Nanobody side chains at a mixed polar and aromatic site

This site on a bacterial SnoaL-like domain-containing protein poses a problem of mixed chemistry. Aromatic and aliphatic side chains, which favor burial, lie beside charged and amide groups, which need hydrogen-bonding partners once water is displaced. A binder must accommodate both. All structures and binding outcomes described here are computed predictions rather than measurements.

Target sequence: MSAAETRRAMERWYDDMWSKKAFELVPEIAGPVYTRHEPNGTRAITAEEYRDQLLQFGPNLDVQELTYRLVVEDDMVTAIGRWKLNGAVQHWVQAFRVQNGKLVETWLSGIASDCEW

Starting nanobody: QVQLVESGGGLVQAGGSLRLSCAASRSMSVFYIVGWYRQAPGKQRELVADITNRGSVNYADSVKGRFTIARDNAKNTAYLQMNSLKPEDTAVYYCNAEFYAFTIIDLWGQGTQVTVSS

In silico complex, binder last:
Amino acid sequence: MSAAETRRAMERWYDDMWSKKAFELVPEIAGPVYTRHEPNGTRAITAEEYRDQLLQFGPNLDVQELTYRLVVEDDMVTAIGRWKLNGAVQHWVQAFRVQNGKLVETWLSGIASDCEW
Amino acid sequence: QVQLVESGGGLVQAGGSLRLSCAASRSMSVFYIVGWYRQAPGKQRELVADITNRGSVNYADSVKGRFTIARDNAKNTAYLQMNSLKPEDTAVYYCNAEFYAFTIIDLWGQGTQVTVSS
Repeated sequence: MSAAETRRAMERWYDDMWSKKAFELVPEIAGPVYTRHEPNGTRAITAEEYRDQLLQFGPNLDVQELTYRLVVEDDMVTAIGRWKLNGAVQHWVQAFRVQNGKLVETWLSGIASDCEW
Repeated sequence: QVQLVESGGGLVQAGGSLRLSCAASRSMSVFYIVGWYRQAPGKQRELVADITNRGSVNYADSVKGRFTIARDNAKNTAYLQMNSLKPEDTAVYYCNAEFYAFTIIDLWGQGTQVTVSS
């Protein structure tokens, strides 16, 4: 799988899905299983389940000023990002695995929240 | 919009019991951790207890053995059973739930007053 395909999937994820809160796009970009390694543990959920979770909480989310850089190697991509969520600036690092043009796995990790990238 | 609503607070004599409830207006199962915090006048908010979506529990030392946290995802409710209450437990108790998107999304209830009289 090419680095260009990987970048395209991530651009859809951030530019189309997250920046516009177009959560209906989740199953087009991720899945069919989208494994999430979160600080409190790992959960394997379907892209449709994740979409439904995001749709439930969408009205609680004010997403602004999302910018990111991507570092891509083979089927892995790391995003170094920044957004303003509900009025607060946050900086983060998140890694993803991409297979067959879709996001199938992610690792959530953080950088100190009071820094700039 | 998802909301958390606490209930079950009130005035109770020392040694008594109360059960706090935190009802979510939508599915509780999406929250990877649900917990209770309290804040007494002039003090910082402190963790009392939390429970993960897998059932792991954590208690502050000051309440261990007296308080029990549980969650019932089918009823979209989390509970804090408070036994052997002491005047030091007097505080506003807040429900907190955390959902992962990119990062942690915190939701907080409005709080419920617990007052323990001597």

Numbering is sequential along each chain and follows no antibody scheme. Edited residues belong to the nanobody, and the partners they touch belong to the target. Each mutant is compared with the parent sequence, the best design so far.

1. Valine 30 to isoleucine in CDR1 accompanies valine 57 to threonine in CDR2. Neither valine has assignable contacts, since the starting nanobody lacks a reliable pose. Our model estimates that the pair boosts binding, and both edits enter the parent sequence. Ile30 rests against the target's Gln53, Gln56 and Phe57, whereas binder Thr57 makes no lasting contact. Added nonpolar surface at position 30 may help, but neither edit is tested alone.

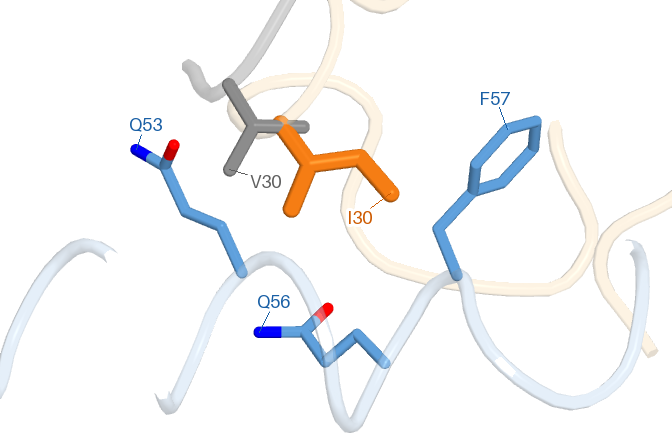
Valine 30 to isoleucine beside target Gln53, Gln56 and Phe57, with the old side chain gray, the new one orange and target residues blue. Throughout, dashed lines are the polar contacts of just the one model drawn; a bond that most other predictions lack is treated as absent in the text.

2. Alanine 101 to tyrosine changes a CDR3 residue that touches target Trp18 and hydrogen-bonds through its backbone to Arg36. Predicted binding deteriorates sharply, and the edit is dropped. No dependable pose emerges, perhaps because a phenol ring cannot fit where a methyl group sat.

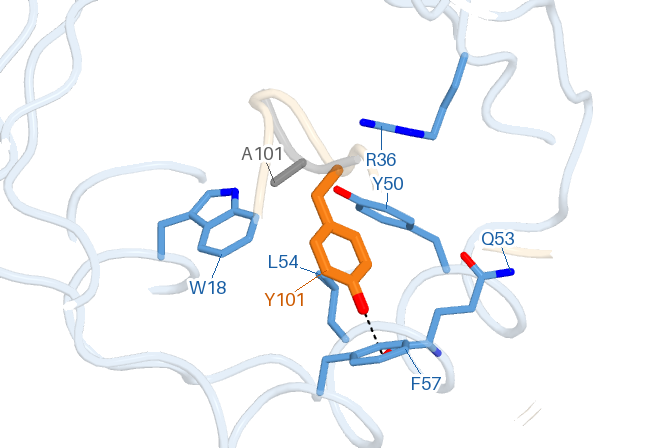
Alanine 101 to tyrosine, with target Trp18, Arg36, Tyr50, Gln53, Leu54 and Phe57.

3. Serine 27 to arginine is paired with phenylalanine 31 to leucine in CDR1, where the serine grazes target Gln56 and the ring lies against Phe57. The pair greatly weakens the modelled interaction and is discarded. The mutant cannot be placed with confidence. Either the lost aromatic contact or the long, charged arginine could be responsible.

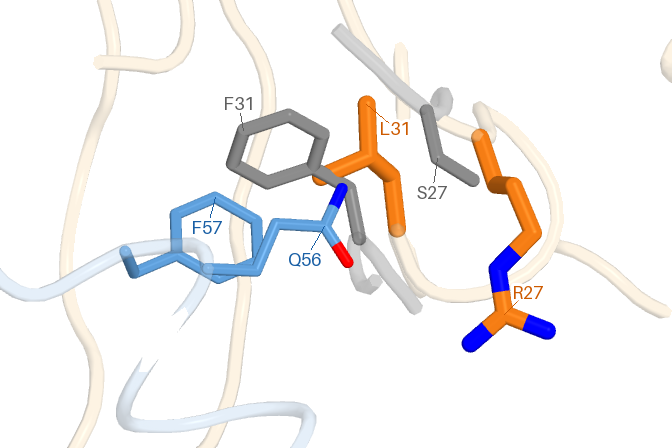
Serine 27 to arginine and phenylalanine 31 to leucine, with target Gln56 and Phe57.

4. Phenylalanine 102 to isoleucine replaces a CDR3 ring lodged among target Tyr14, Trp18, Leu66, Trp83 and Trp92. The outcome is a predicted gain in binding, and the edit is kept. Ile102 retains the aromatic partners, although the Leu66 contact disappears, as does a backbone hydrogen bond from binder Tyr100 to target Arg36. A compact, branched side chain may suit this pocket better than another ring.

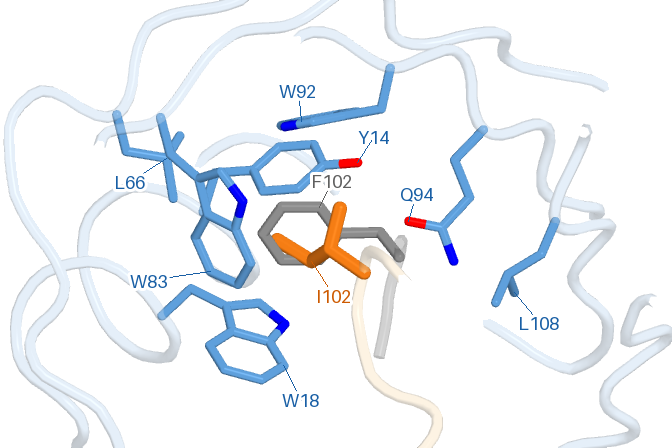
Phenylalanine 102 to isoleucine, with target Tyr14, Trp18, Leu66, Trp83, Trp92, Gln94 and Leu108.

5. Isoleucine 102 to leucine, in that same pocket, comes with threonine 103 to aspartate. The threonine hydrogen-bonds to target Gln90 and lies against both it and Trp92. Our model estimates diminished binding, so the parent sequence stands. Leu102 keeps the aromatic partners, but Asp103 only touches Gln90, and binder Phe99 leaves target Gln53 and Leu54. Backbone bonds gained from binder Tyr100 to Arg36 and Ile104 to Gln90 apparently do not compensate. Either edit could carry the cost.

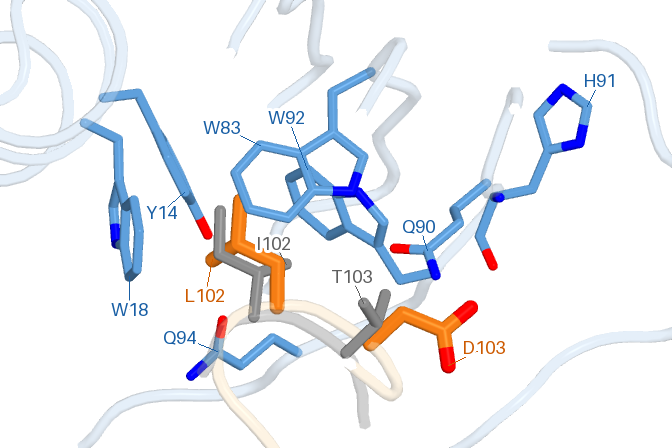
Isoleucine 102 to leucine and threonine 103 to aspartate, with target Tyr14, Trp18, Trp83, Gln90, His91, Trp92 and Gln94.

6. Phenylalanine 99 to tryptophan joins threonine 103 to proline in CDR3. The phenylalanine covers target Gln53, Leu54 and Phe57, while the threonine engages Gln90 and Trp92. Computed binding falls steeply, and neither edit is retained. Trp99 loses Gln53, Pro103 reaches Trp83 but forfeits the hydrogen bond to Gln90, and binder Ile105 leaves target Phe57. New contacts elsewhere suggest a rearranged loop, which the larger ring or the rigid proline might cause.

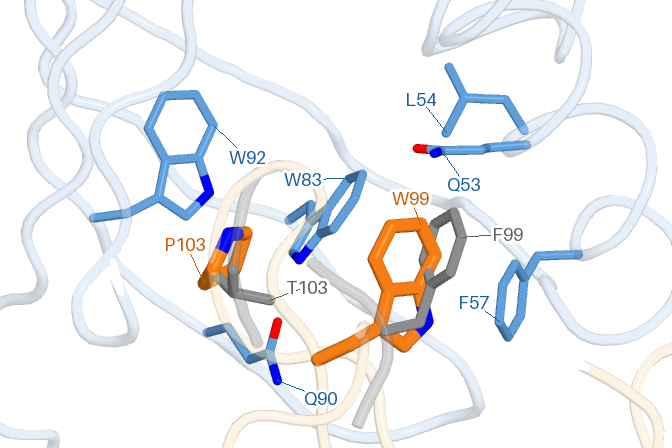
Phenylalanine 99 to tryptophan and threonine 103 to proline, with target Gln53, Leu54, Phe57, Trp83, Gln90 and Trp92.

7. Isoleucine 104 to threonine alters a CDR3 residue resting on target Pro39. The edit is predicted to strengthen the interaction and is carried forward. Thr104 only brushes Pro39, while binder Tyr100 recovers its backbone bond to target Arg36. A smaller, polar residue may let the loop settle, though that bond also returned in the unfavorable fifth mutant and cannot guarantee a gain.

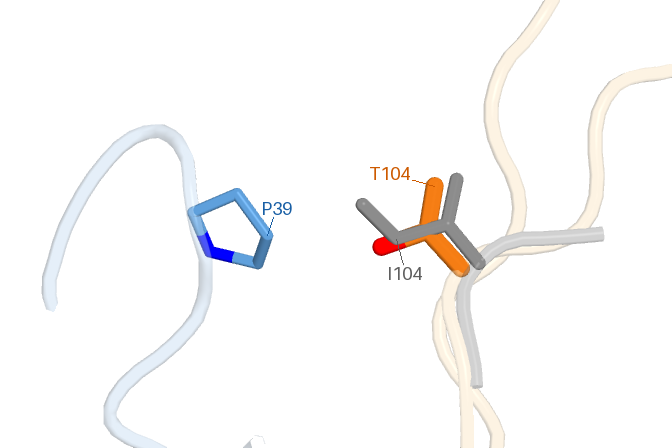
Isoleucine 104 to threonine, with target Pro39.

8. Tyrosine 100 to glutamine removes a CDR3 ring that contacts target Glu38 and Pro39. The tyrosine also hydrogen-bonds to Asn40 and, through its backbone, to Arg36 and Tyr50. The outcome is no real change in predicted binding, and tyrosine stays. Gln100 preserves both backbone bonds and the Glu38 contact while giving up Pro39 and Asn40, suggesting that the main chain matters more here than the ring.

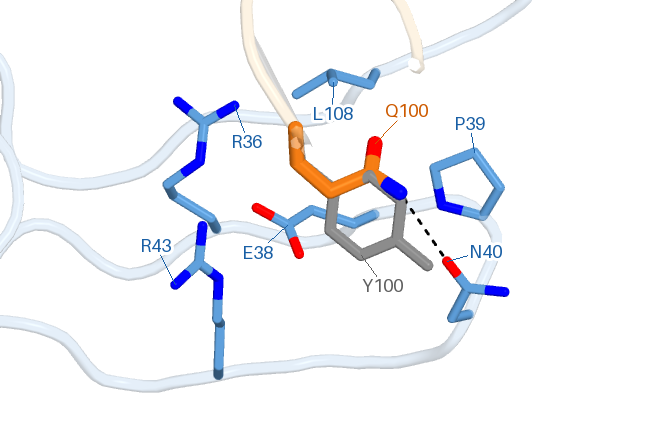
Tyrosine 100 to glutamine, with target Arg36, Glu38, Pro39, Asn40, Arg43 and Leu108.

9. Glutamate 98 to aspartate shortens a CDR3 side chain that hydrogen-bonds to target Asn40. Our model estimates weaker binding, and the edit is set aside. Asp98 finds no steady partner, probably because the same charge now has less reach. Binder Leu107 gains target Phe57, but binder Gln1, Ile30 and Ile33 lose their respective links to Pro59, Gln56 and Asn40.

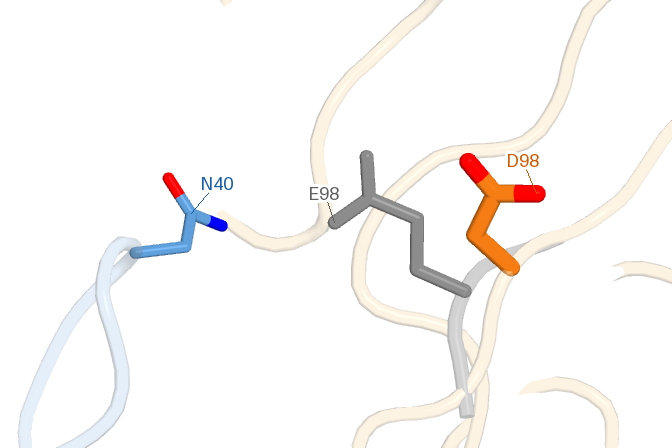
Glutamate 98 to aspartate, with target Asn40.

10. Phenylalanine 99 to isoleucine replaces the ring spanning target Gln53, Leu54 and Phe57. Predicted binding deteriorates greatly, so phenylalanine remains. Ile99 touches only Phe57. Hydrophobicity alone seems insufficient, as this helical surface appears to need the length and flat face of a phenyl group.

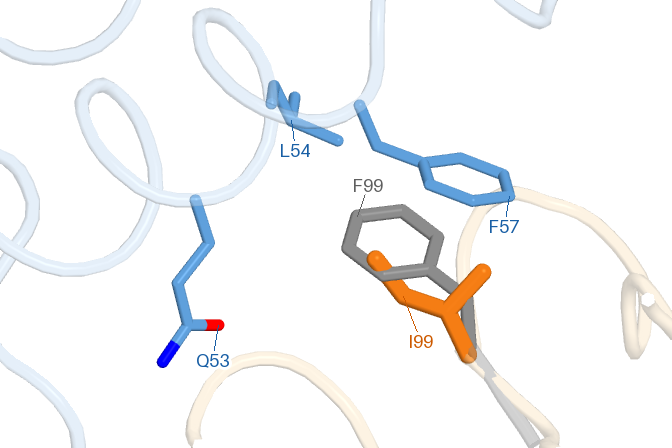
Phenylalanine 99 to isoleucine, with target Gln53, Leu54 and Phe57.

11. Alanine 101 to valine enlarges the residue beside target Trp18 and Arg36. The edit weakens the modelled interaction and is not kept. Val101 preserves both contacts and adds Trp83, yet binder Gln1, Ile30 and Ile33 again lose their links to Pro59, Gln56 and Asn40. The extra bulk may nudge the nanobody out of position.

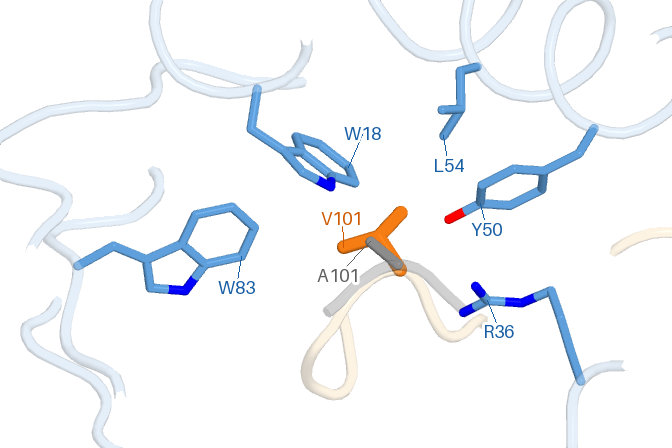
Alanine 101 to valine, with target Trp18, Arg36, Tyr50, Leu54 and Trp83.

12. Phenylalanine 99 to proline again changes the residue covering target Gln53, Leu54 and Phe57. The outcome is a large predicted loss of binding, and the parent sequence is unchanged. No reliable pose is found. Proline removes the aromatic surface and restricts the backbone, either of which could unseat CDR3.

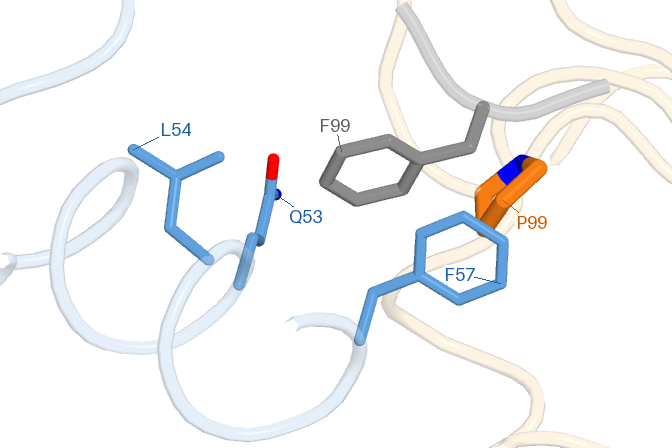
Phenylalanine 99 to proline, laid onto the parent sequence's pose, with target Gln53, Leu54 and Phe57.

13. Tyrosine 32 to asparagine replaces a CDR1 ring leaning on target Asn40. Our model estimates that the edit boosts binding, and it joins the parent sequence. Asn32 hydrogen-bonds to Glu38 and, through its backbone, to Asn40, while binder Tyr100 replaces Ile33 in packing against Asn40. A small amide probably complements this polar edge better than a bulky ring.

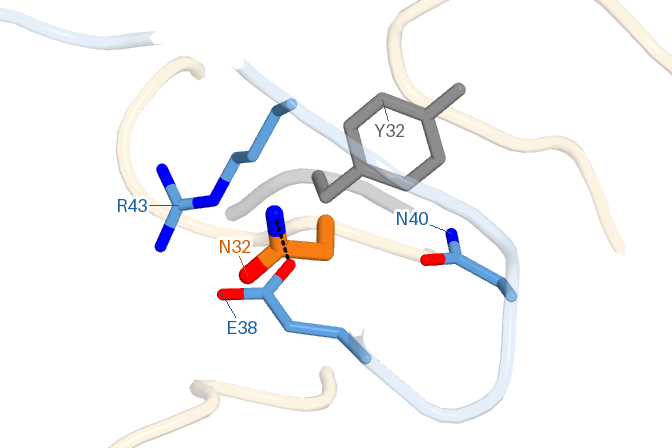
Tyrosine 32 to asparagine, with target Glu38, Asn40 and Arg43.

14. Alanine 101 to leucine extends the side chain next to target Trp18 and Arg36. Computed binding drops sharply, and alanine is retained. Leu101 keeps those partners and adds Leu54 and Leu61, but binder Phe99 loses target Gln53 and Leu54, and binder Ile30 loses Gln56. Leucine seems to compete with Phe99 for space, consistent with the cost of valine and tyrosine here.

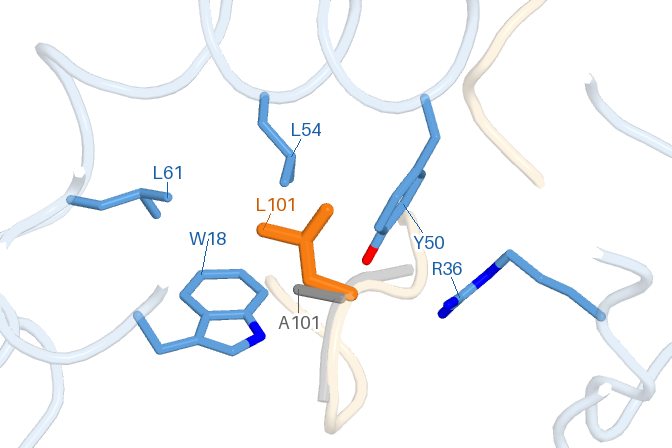
Alanine 101 to leucine, with target Trp18, Arg36, Tyr50, Leu54 and Leu61.

15. Isoleucine 102 to leucine, this time alone, rearranges the side chain among target Tyr14, Trp18, Trp83 and Trp92. The edit is expected to weaken the interaction and is dropped. Leu102 has the same partners, so its contacts do not explain the result. Binder Thr103 stops packing against target Gln90, hinting that the position of the branch affects how the loop sits.

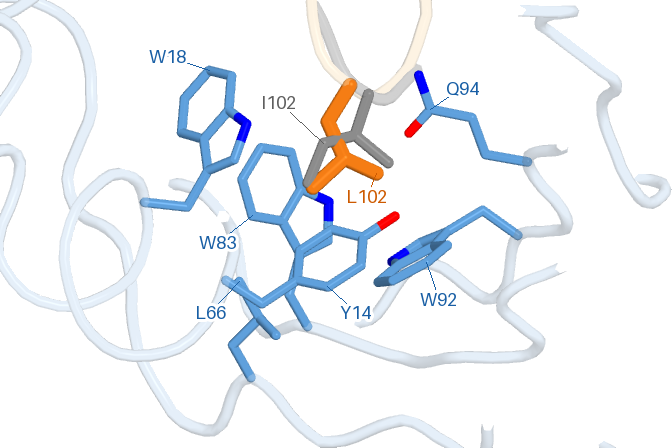
Isoleucine 102 to leucine, with target Tyr14, Trp18, Leu66, Trp83, Trp92 and Gln94.

16. Isoleucine 30 to serine shrinks the CDR1 residue lying across target Gln53, Gln56 and Phe57. The outcome is a large loss of predicted binding, so isoleucine stays. Ser30 hydrogen-bonds to Gln56 but gives up the packing, and binder Ile105 also leaves target Phe57. The polar bond apparently cannot replace nonpolar cover of this helix.

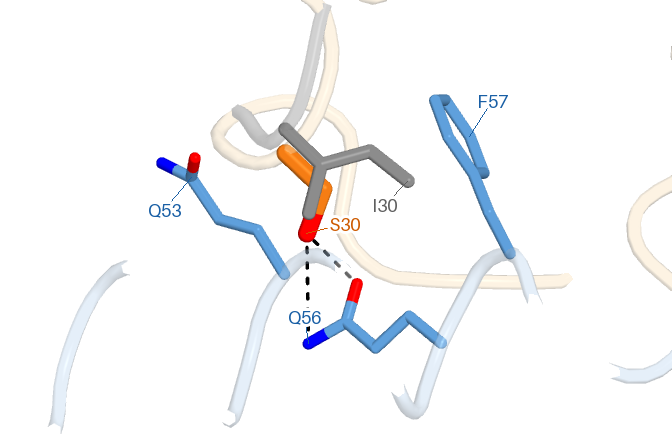
Isoleucine 30 to serine, with target Gln53, Gln56 and Phe57.

17. Isoleucine 33 to leucine changes a CDR1 residue that only skims target Asn40. Our model estimates essentially unchanged binding, and the edit is not adopted. Leu33 is equally peripheral, which probably explains the tolerance, although binder Asn32 gains a contact with target Arg43.

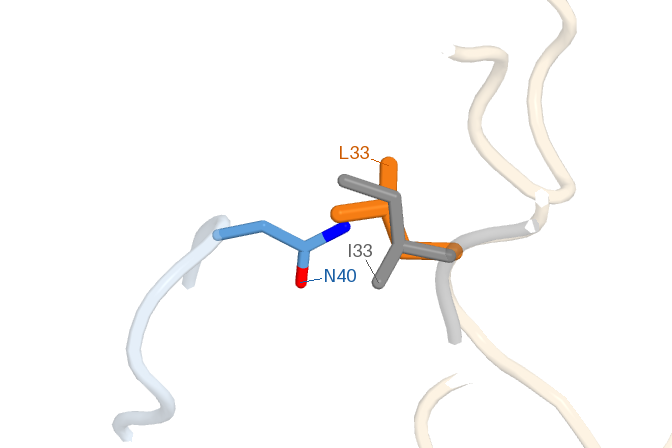
Isoleucine 33 to leucine, with target Asn40.

The best design overall is the thirteenth mutant, carrying Ile30, Asn32, Thr57, Ile102 and Thr104. It has a confidently modelled interface and is predicted to bind far better than the starting nanobody.

Final sequence: QVQLVESGGGLVQAGGSLRLSCAASRSMSIFNIVGWYRQAPGKQRELVADITNRGSTNYADSVKGRFTIARDNAKNTAYLQMNSLKPEDTAVYYCNAEFYAITTIDLWGQGTQVTVSS

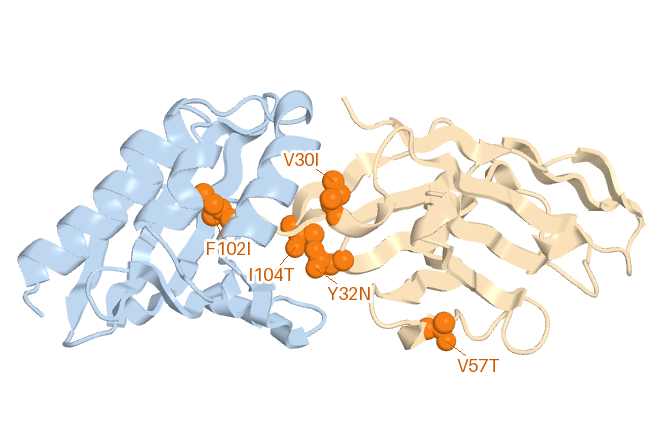
The final complex, with the target pale blue, the binder pale orange and side chains that differ from the start as orange spheres.

The predictions favor a binder that covers the helical patch around target Phe57 with nonpolar groups, chiefly isoleucine at 30 and phenylalanine at 99, joined by binder Val2, Phe31 and Ile105. The target's aromatic pocket of Tyr14, Trp18, Trp83 and Trp92 is best served by isoleucine at 102, with alanine beside it at 101. Binder positions 100 and 101 offer backbone hydrogen bonds to target Arg36, and Thr103 bonds to Gln90, although its contribution is never isolated.

Along the target's Glu38 to Asn40 edge, the predictions favor small polar residues, asparagine at 32 and threonine at 104. They also prefer glutamate to aspartate at 98, though its bond to Asn40 is not evident in the final model. Positions 33 and 100 tolerate the replacements tried. The changes to avoid, on these predictions, are added bulk at 101, loss of the phenyl ring at 99, serine at 30, and leucine or phenylalanine at 102.